# Fitting a minibinder to a Holospora protein

The surface this 92-residue minibinder covers is a patchwork of helices and loops, where aromatic and methionine side chains lie among polar and charged ones. It belongs to a NusB/RsmB/TIM44 domain-containing protein from Holospora, and the sequence shown may be just one domain.

Target sequence: MNLPSSFCPSLKKKEFSSRSVARALSIQCVFMLDYPEHNMEMFLFPIVKSRTHALFCDNETYSLDVEFAQSIIFGVKEHKIALQDSIQTGLLKLRTLSLLEEVTKSILLCGAWELKYALQNPIAVILYEYVQWAKHFLPEEGGYGFVHGVLDNIRPLLRSEI

Starting binder: GKKYVHLFYNQKKDEAFAKIYDEDGNLIETLPVKVYPNPDNPKDKILEFEFKGKTYKVRIDSKGRAYLEDGTPVAPLPKDKKGKFNIVFQID

A model of the two together, with the target as the first chain:
């Protein structure tokens, strides 16, 4: 490995709160729910132990709200069918949920869970956070716009306020 | 025992390396990774490394999604500003 030059990466630090990091981790873990649970357990073990997550290839780790991540992951696992029904409603007749790209589905599941079950979290924060993570997880610019549209469509169904 | 791999890939430079961790989360090895176009679909890349005499390959499609040799998708980690990301999966 070549050493970095005199470049100082800590001055360009991330601006992610520990709860925002928890959302990113939850997206990754929800994606893994369709595969053997042992894979997720091995992925999570060092992250939970350290309470940090290496989100990017920059030798930085980010503080993680482990309990919040676990709430999203296990909440999605517990309520998956109901969340899928809500997302399908938000897709209207334009798309079938089973045909969506797998990472997109994971983002929508996590966002829908927060909208439906994390009532203490403001709607605007939830939408902002999952659209922001969609920008990082999805390669096309249209991907985060699609996530925004679907979450905005299901918002009134899952939240009677605003 | 079982191991897990963090495969680091710089998409812009086509450079990669791997860190191998044991089941307790300890780093045991850092390995070079060869990057080359997929012969069956030149838009894809193959990331290849060798660990304990066995060759491992991960396919990265043009959208940056990762797949194991058996076709199982690997959850991509989020990209940084420079198009870097890592890929985490289990090996034996």
């Amino acid at each position: 490995m070549n050493l970095p030059s005199s470049f100082c990466p800590s001055l360009k630090k991330k601006e992610f709160s520990s709860r925002s990091v928890a959302r990113a981790l939850s997206i990754q873990c929800v994606f893994m729910l369709d595969y053997p649970e042992h894979n997720m357990e091995m992925f999570l073990f060092p992250i939970v132990k350290s309470r940090t997550h290496a989100l990017f290839c920059d030798n930085e780790t980010y503080s993680l709200d482990v309990e919040f991540a676990q709430s999203i992951i296990f909440g999605v696992k517990e309520h998956k069918i109901a969340l899928q029904d809500s997302i399908q409603t938000g897709l209207l007749k334009l798309r079938t949920l089973s045909l969506l790209e797998e990472v997109t589905k994971s983002i929508l599941l996590c966002g829908a869970w927060e909208l439906k079950y994390a009532l203490q979290n403001p709607i605007a924060v939830i939408l902002y956070e999952y659209v922001q993570w969609a920008k990082h997880f999805l390669p096309e610019e249209g991907g985060y716009g699609f996530v925004h549209g679907v979450l905005d469509n299901i918002r009134p169904l899952l939240r009677s306020e605003i | 025992g079982k191991k897990y791999v963090h495969l680091f890939y710089n998409q812009k430079k086509d450079e990669a390396f791997a860190k191998i961790y044991d089941e307790d989360g300890n780093l045991i090895e850092t390995l070079p990774v060869k990057v080359y176009p997929n012969p069956d679909n030149p838009k894809d890349k193959i990331l290849e490394f060798e660990f304990k005499g066995k060759t491992y390959k991960v396919r990265i499609d043009s959208k940056g999604r990762a797949y194991l040799e058996d076709g199982t998708p690997v959850a991509p980690l989020p990209k940084d500003k420079k198009g870097k990301f890592n890929i985490v999966f289990q090996i034996d």

All structures and binding effects described here are predicted rather than measured. Each variant carries one or more swaps and is compared with the template, meaning the best design so far. The first template is the starting binder, which cannot be placed reliably on the target.

## The binder's chain ends

Q: What does K2G do in the binder's opening loop?

A: It gives a poorer predicted binder and is dropped. Glycine removes a charge and frees the backbone, but neither design has a trustworthy placement, so contacts cannot explain the result.

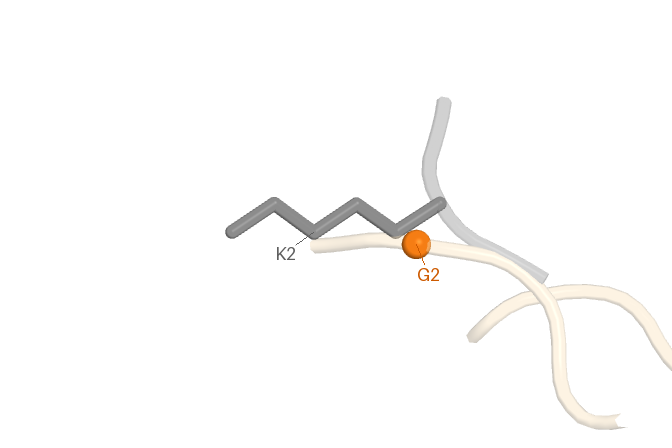
K2G, with the old binder laid onto the new pose; close-ups show old side chains in gray, new ones in orange and target residues in blue, though none is near enough here. Here and below, any dashes link polar atoms that lie close in one sampled model; the text follows the consensus of the predictions, so the two can differ.

Q: And F89K, in strand 8?

A: This swap is computed to be favorable, and the variant becomes the template. The binder now has a credible pose, yet K89 makes no lasting contact with the target. Trading an aromatic ring for a charge presumably helps indirectly.

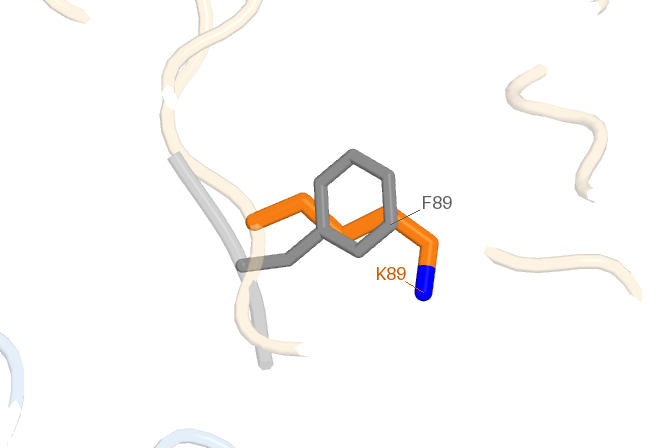
F89K, with no target residue close enough to draw.

## The long loop and the strands around it

Q: What happens when T72L, A75P and K79R change the long loop between strands 7 and 8?

A: Predicted binding is about unchanged, so the template stays. L72 loses threonine's hydrogen bond to target E37 but still rests against target Y35 and E37, adding H38. P75 keeps target M32 and trades F31 for H38. R79 retains the hydrogen bonds to target H136, which use the binder's backbone and so do not require lysine.

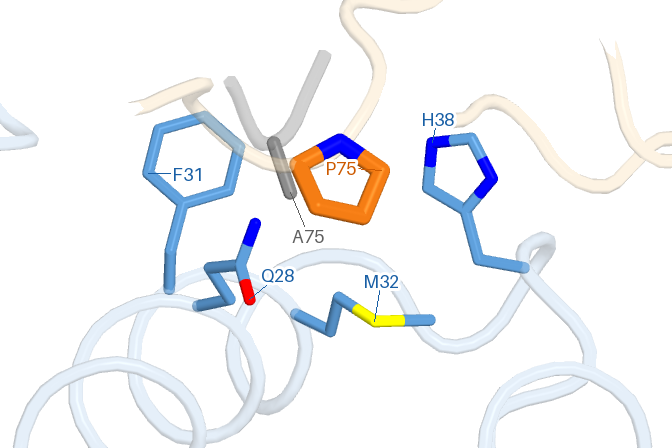
A75P beside target Q28, F31, M32 and H38.

Q: How does T72L fare alone?

A: It is computed to be unfavorable and is discarded. Threonine offers target E37 a hydroxyl that leucine lacks, and the pose becomes uncertain. The previous variant tolerates the same swap, however, so its cost appears to depend on the rest of the loop.

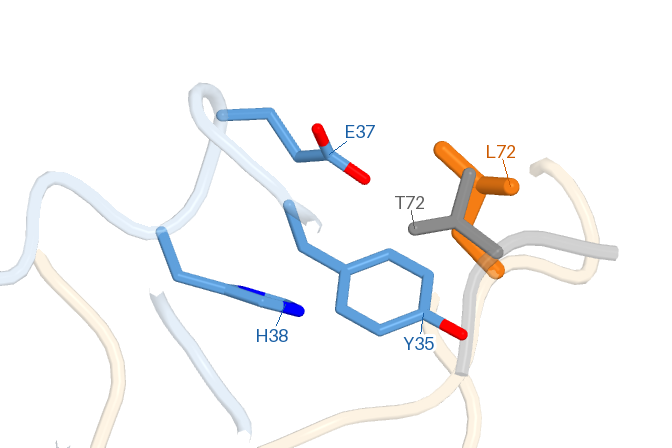
T72L beside target Y35, E37 and H38.

Q: What about P76G in this loop, with Q90Y in strand 8?

A: The pair makes a poorer predicted binder, with no dependable pose, and is not kept. P76 lies against target F31 and V103 while its backbone hydrogen-bonds to target Q28; Q90 only grazes the target. Losing proline's rigid, nonpolar ring is a plausible cause, though the bulky tyrosine may contribute.

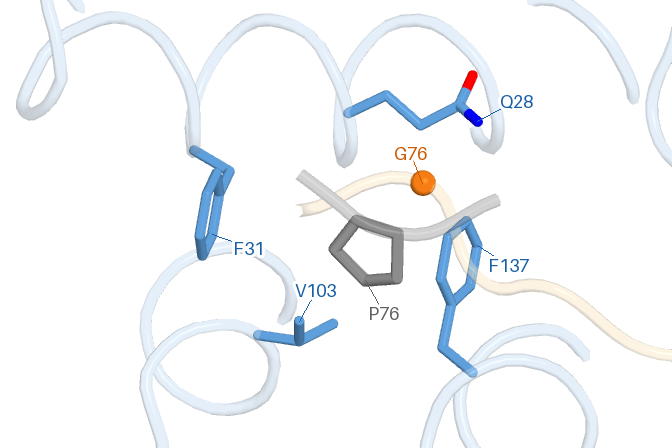
P76G among target Q28, F31, V103 and F137.

Q: What comes of Y4W in strand 1 and V88T in strand 8?

A: They are computed to be roughly neutral, and the template stands. The larger ring at position 4 keeps target M42 and also reaches N39. Threonine, close to valine in shape, still sits against target F43.

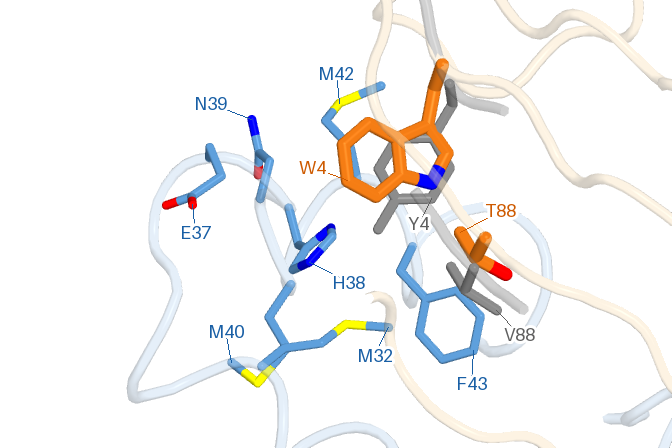
Y4W and V88T, with target residues including N39, M42 and F43.

Q: How about F17Y and K19E in strand 2, plus E23N in the following loop?

A: This is a poorer predicted binder and is set aside. In the template, K19 hydrogen-bonds to target N59, E23 leans on target M42, and F17 has no regular partner. The variant's placement is unreliable. Reversing the charge at 19 may be responsible, but that swap is not isolated.

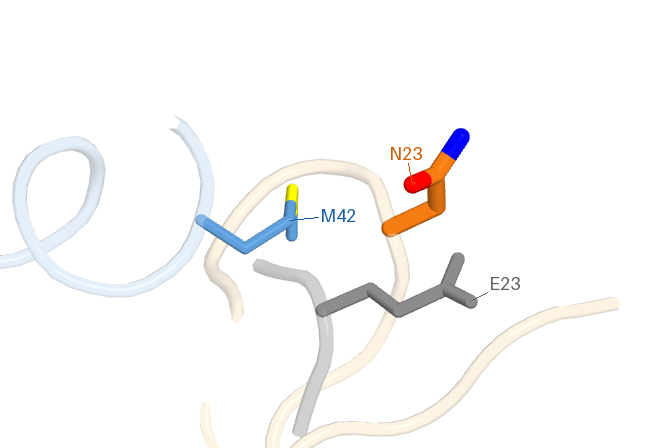
E23N beside target M42.

Q: What do R65Y in strand 7 and A75I in the long loop change?

A: Predicted binding stays about level, and neither is adopted. R65's salt bridge to target E101 gives way to tyrosine packing against target E101 and P139. I75 adds target H38 to alanine's partners, F31 and M32. The pose shifts, and gains may simply offset losses.

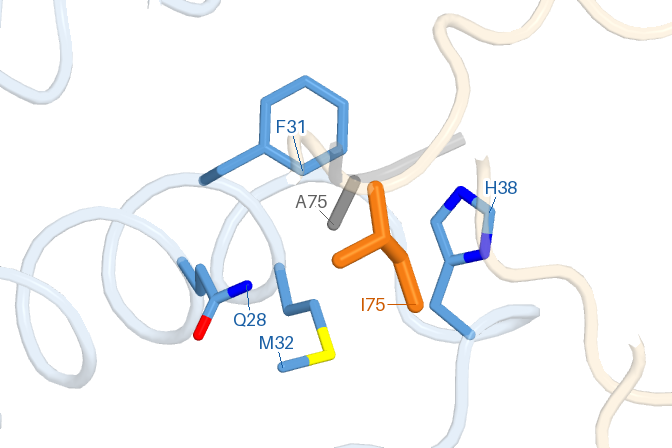
A75I beside target Q28, F31, M32 and H38.

Q: Suppose the loop swaps K2R, T72I and K79R come together?

A: The combination is computed to be unfavorable and is dropped, its pose now in doubt. Both arginines preserve charge, whereas isoleucine removes the hydroxyl that bonds to target E37. The resemblance to T72L alone suggests position 72, without proving it.

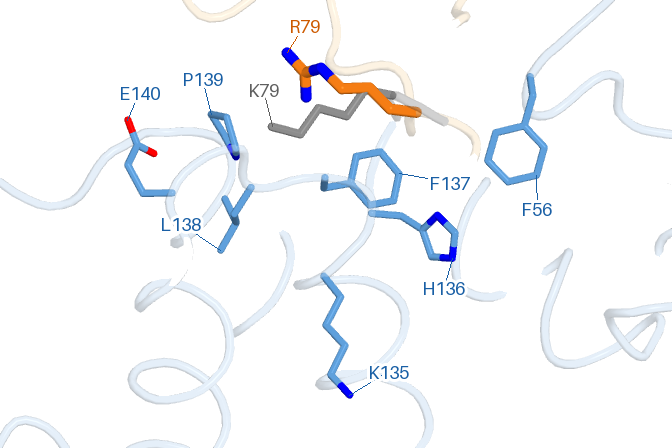
K79R, with target residues including F56, H136 and P139.

Q: And if K79R is joined by D70N and L77S, all in the long loop?

A: The result is a better predicted binder and the new template. R79 keeps the backbone bonds to target H136 and adds packing against target P139. Where leucine pressed on target Q28, the small S77 only brushes Q28 and F137, while binder P76 now meets that phenylalanine. Position 70 still has no consistent partner. The loop may seat better, but no single swap can claim the credit.

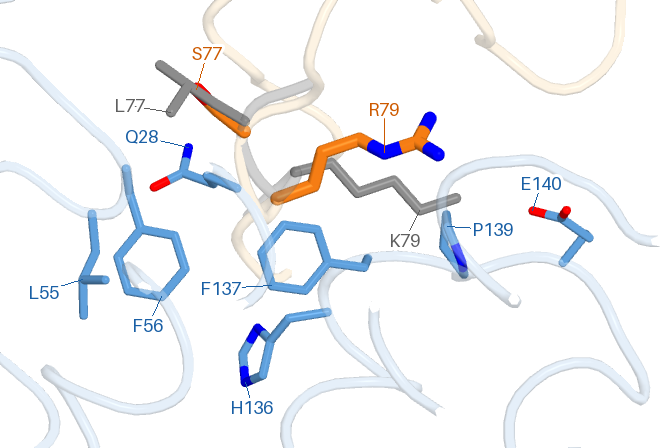
K79R and L77S, with target residues including Q28, H136, F137 and P139.

## Strand 2 and the target's aromatic patches

Q: What follows from A16M in strand 2 and P78V in the long loop?

A: They are computed to be strongly unfavorable and are not kept. Valine touches the same target residues as proline (L55, F56, W133, H136 and F137), and position 16 makes no steady contact either way. The pose shifts, but these contacts do not explain the loss. A looser loop or crowding by methionine within the binder could.

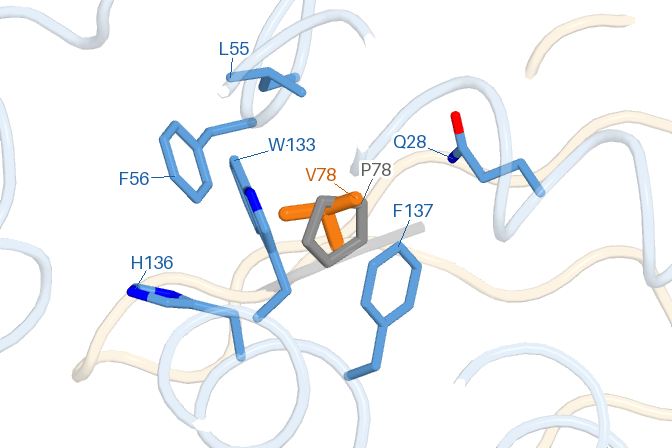
P78V, with target residues including L55, F56, W133, H136 and F137.

Q: What about F17L in strand 2, with E23D in the next loop?

A: This variant is a far better predicted binder and takes over as the template. Unlike the phenylalanine it replaces, L17 settles against target P4 and F7, and binder F8 and N10 also reach target F7. The shorter D23 only skims target M42 and F45. Leucine plausibly lets the sheet fit this nonpolar target loop, although the swaps are not separated. Binder T72 also loses its hydrogen bond to target E37, so that bond seems dispensable here.

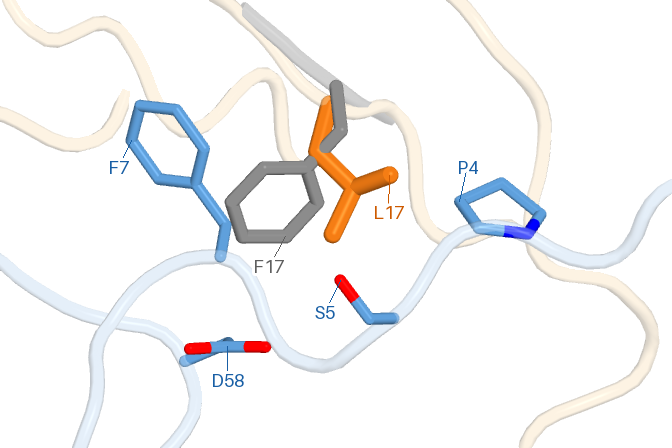
F17L, with the old binder laid onto the new pose, beside target P4, S5, F7 and D58.

Q: How do L31V in strand 3 and P32R just beyond it fare?

A: They are computed to be unfavorable, leaving the template in place. Neither original residue regularly touches the target; now V31 grazes target L3 and R32 lies against target M1. Elsewhere, binder D80 comes near target E60. That repulsion, or the loss of proline's stiffness, may outweigh the new contacts.

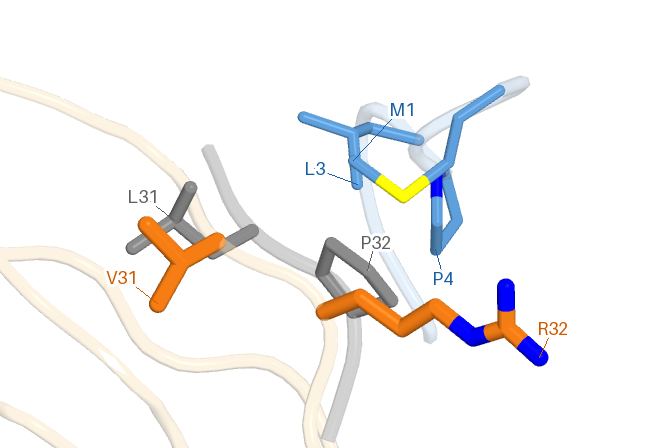
P32R and L31V near target M1, L3 and P4.

Q: What does pairing A75P with V88T give?

A: It gives a poorer predicted binder, which is discarded. P75 keeps target M32 and adds H38, while T88 stays on target F43. Both swaps appear earlier in neutral variants, and the contacts offer no clear explanation. Tolerance in one setting need not transfer to another.

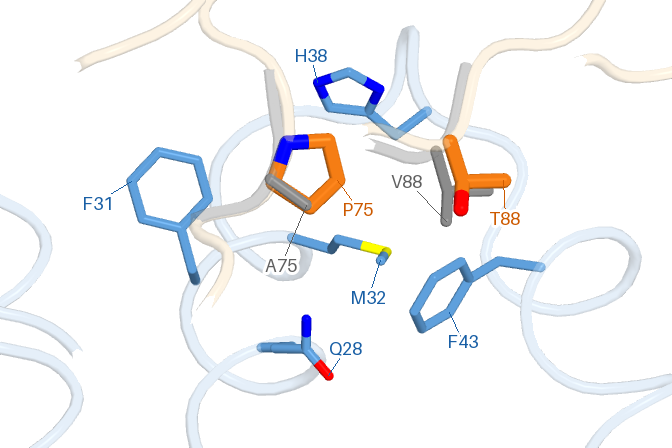
A75P and V88T with target Q28, F31, M32, H38 and F43.

Q: And A75P together with L17F and, in strand 8, N86S?

A: These swaps are computed to be highly unfavorable, and none is retained. F17 meets target L3 and D58 instead of P4 and F7, and binder F8 and N10 lose target F7 too. Serine gives up N86's hydrogen bond to the backbone of target A54 and its packing on F56. P75 adds target F31 and H38. The pattern supports leucine at 17, though the loss at 86 may matter as much.

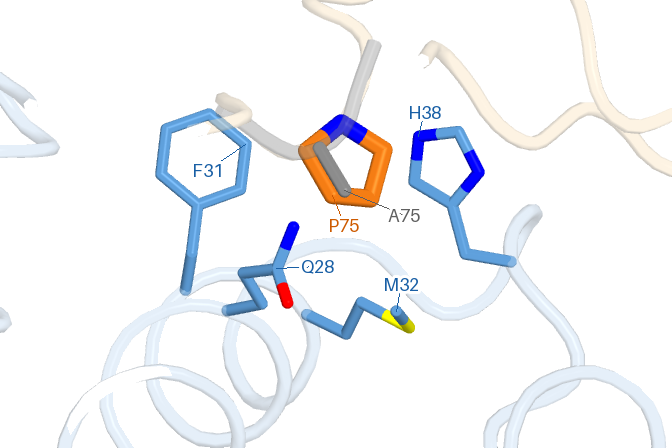
A75P with target Q28, F31, M32 and H38.

## Polar groups on the binder's sheet

Q: What does Y4F, which removes one hydroxyl from strand 1, do?

A: It yields a far poorer predicted binder, so tyrosine stays. The ring still rests on target M42 and adds P46, while binder K84 loses target C57 and new hydrogen bonds form elsewhere. The contacts do not account for so large a drop. Since tryptophan is tolerated in an earlier pair, this site may prefer an aromatic ring bearing a polar group.

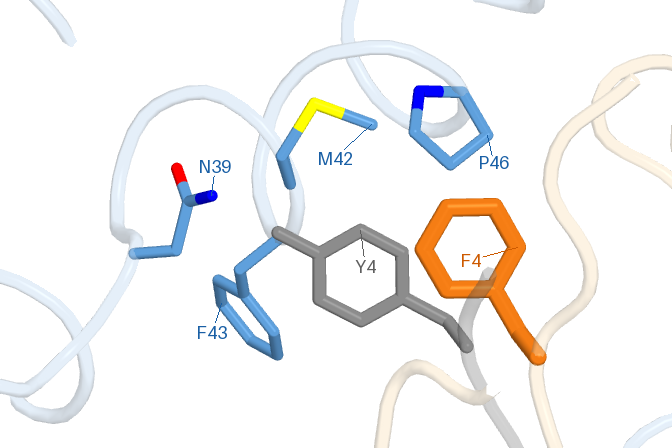
Y4F beside target N39, M42, F43 and P46.

Q: What is the effect of K19H in strand 2 with F85K in strand 8?

A: The pair is computed to be strongly unfavorable and is dropped. In this template K19 forms a salt bridge with target D58, whereas the shorter, mostly uncharged histidine merely brushes target N59. Position 85 touches the target only lightly either way. The lost bridge is a likely cause, although F85K could also disturb the binder's fold.

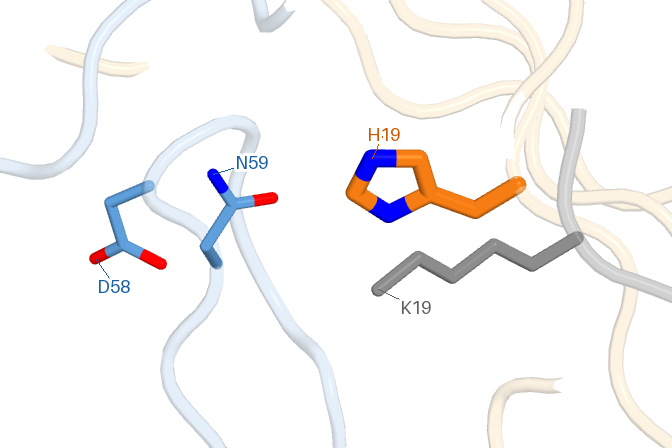
K19H beside target D58 and N59.

## The whole interface

The best design carries F17L, E23D, D70N, L77S, K79R and F89K. It is a far better predicted binder than the start, with a confidently modelled interface.

Final binder: GKKYVHLFYNQKKDEALAKIYDDDGNLIETLPVKVYPNPDNPKDKILEFEFKGKTYKVRIDSKGRAYLENGTPVAPSPRDKKGKFNIVKQID

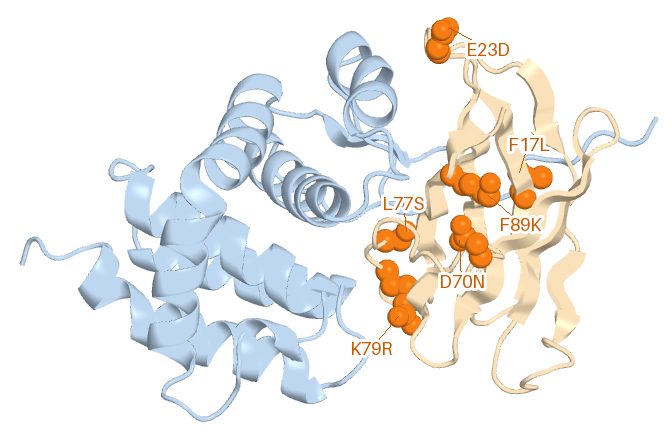
The final complex, with the target pale blue, the binder pale orange and side chains that differ from the start as orange spheres.

On the binder's sheet, the predictions favor leucine at 17 against target P4 and F7, supported by binder F8 and N10. They also favor a long, positive side chain at 19 for target D58, tyrosine at 4 on target M42, asparagine at 86 for the backbone of target A54, and a compact side chain such as valine at 88 on target F43.

In the long loop, they favor prolines at 76 and 78 against the target's aromatic F31, F56, W133 and F137, with the backbone at 79 bonded to target H136. Most of these preferences are inferred from grouped swaps.

The predictions argue against phenylalanine at 4 or 89 and against leucine introduced alone at 72. Less directly, they discourage replacing those two prolines or removing the positive charge at 19. Extra contacts alone do not reliably improve predicted binding to this target.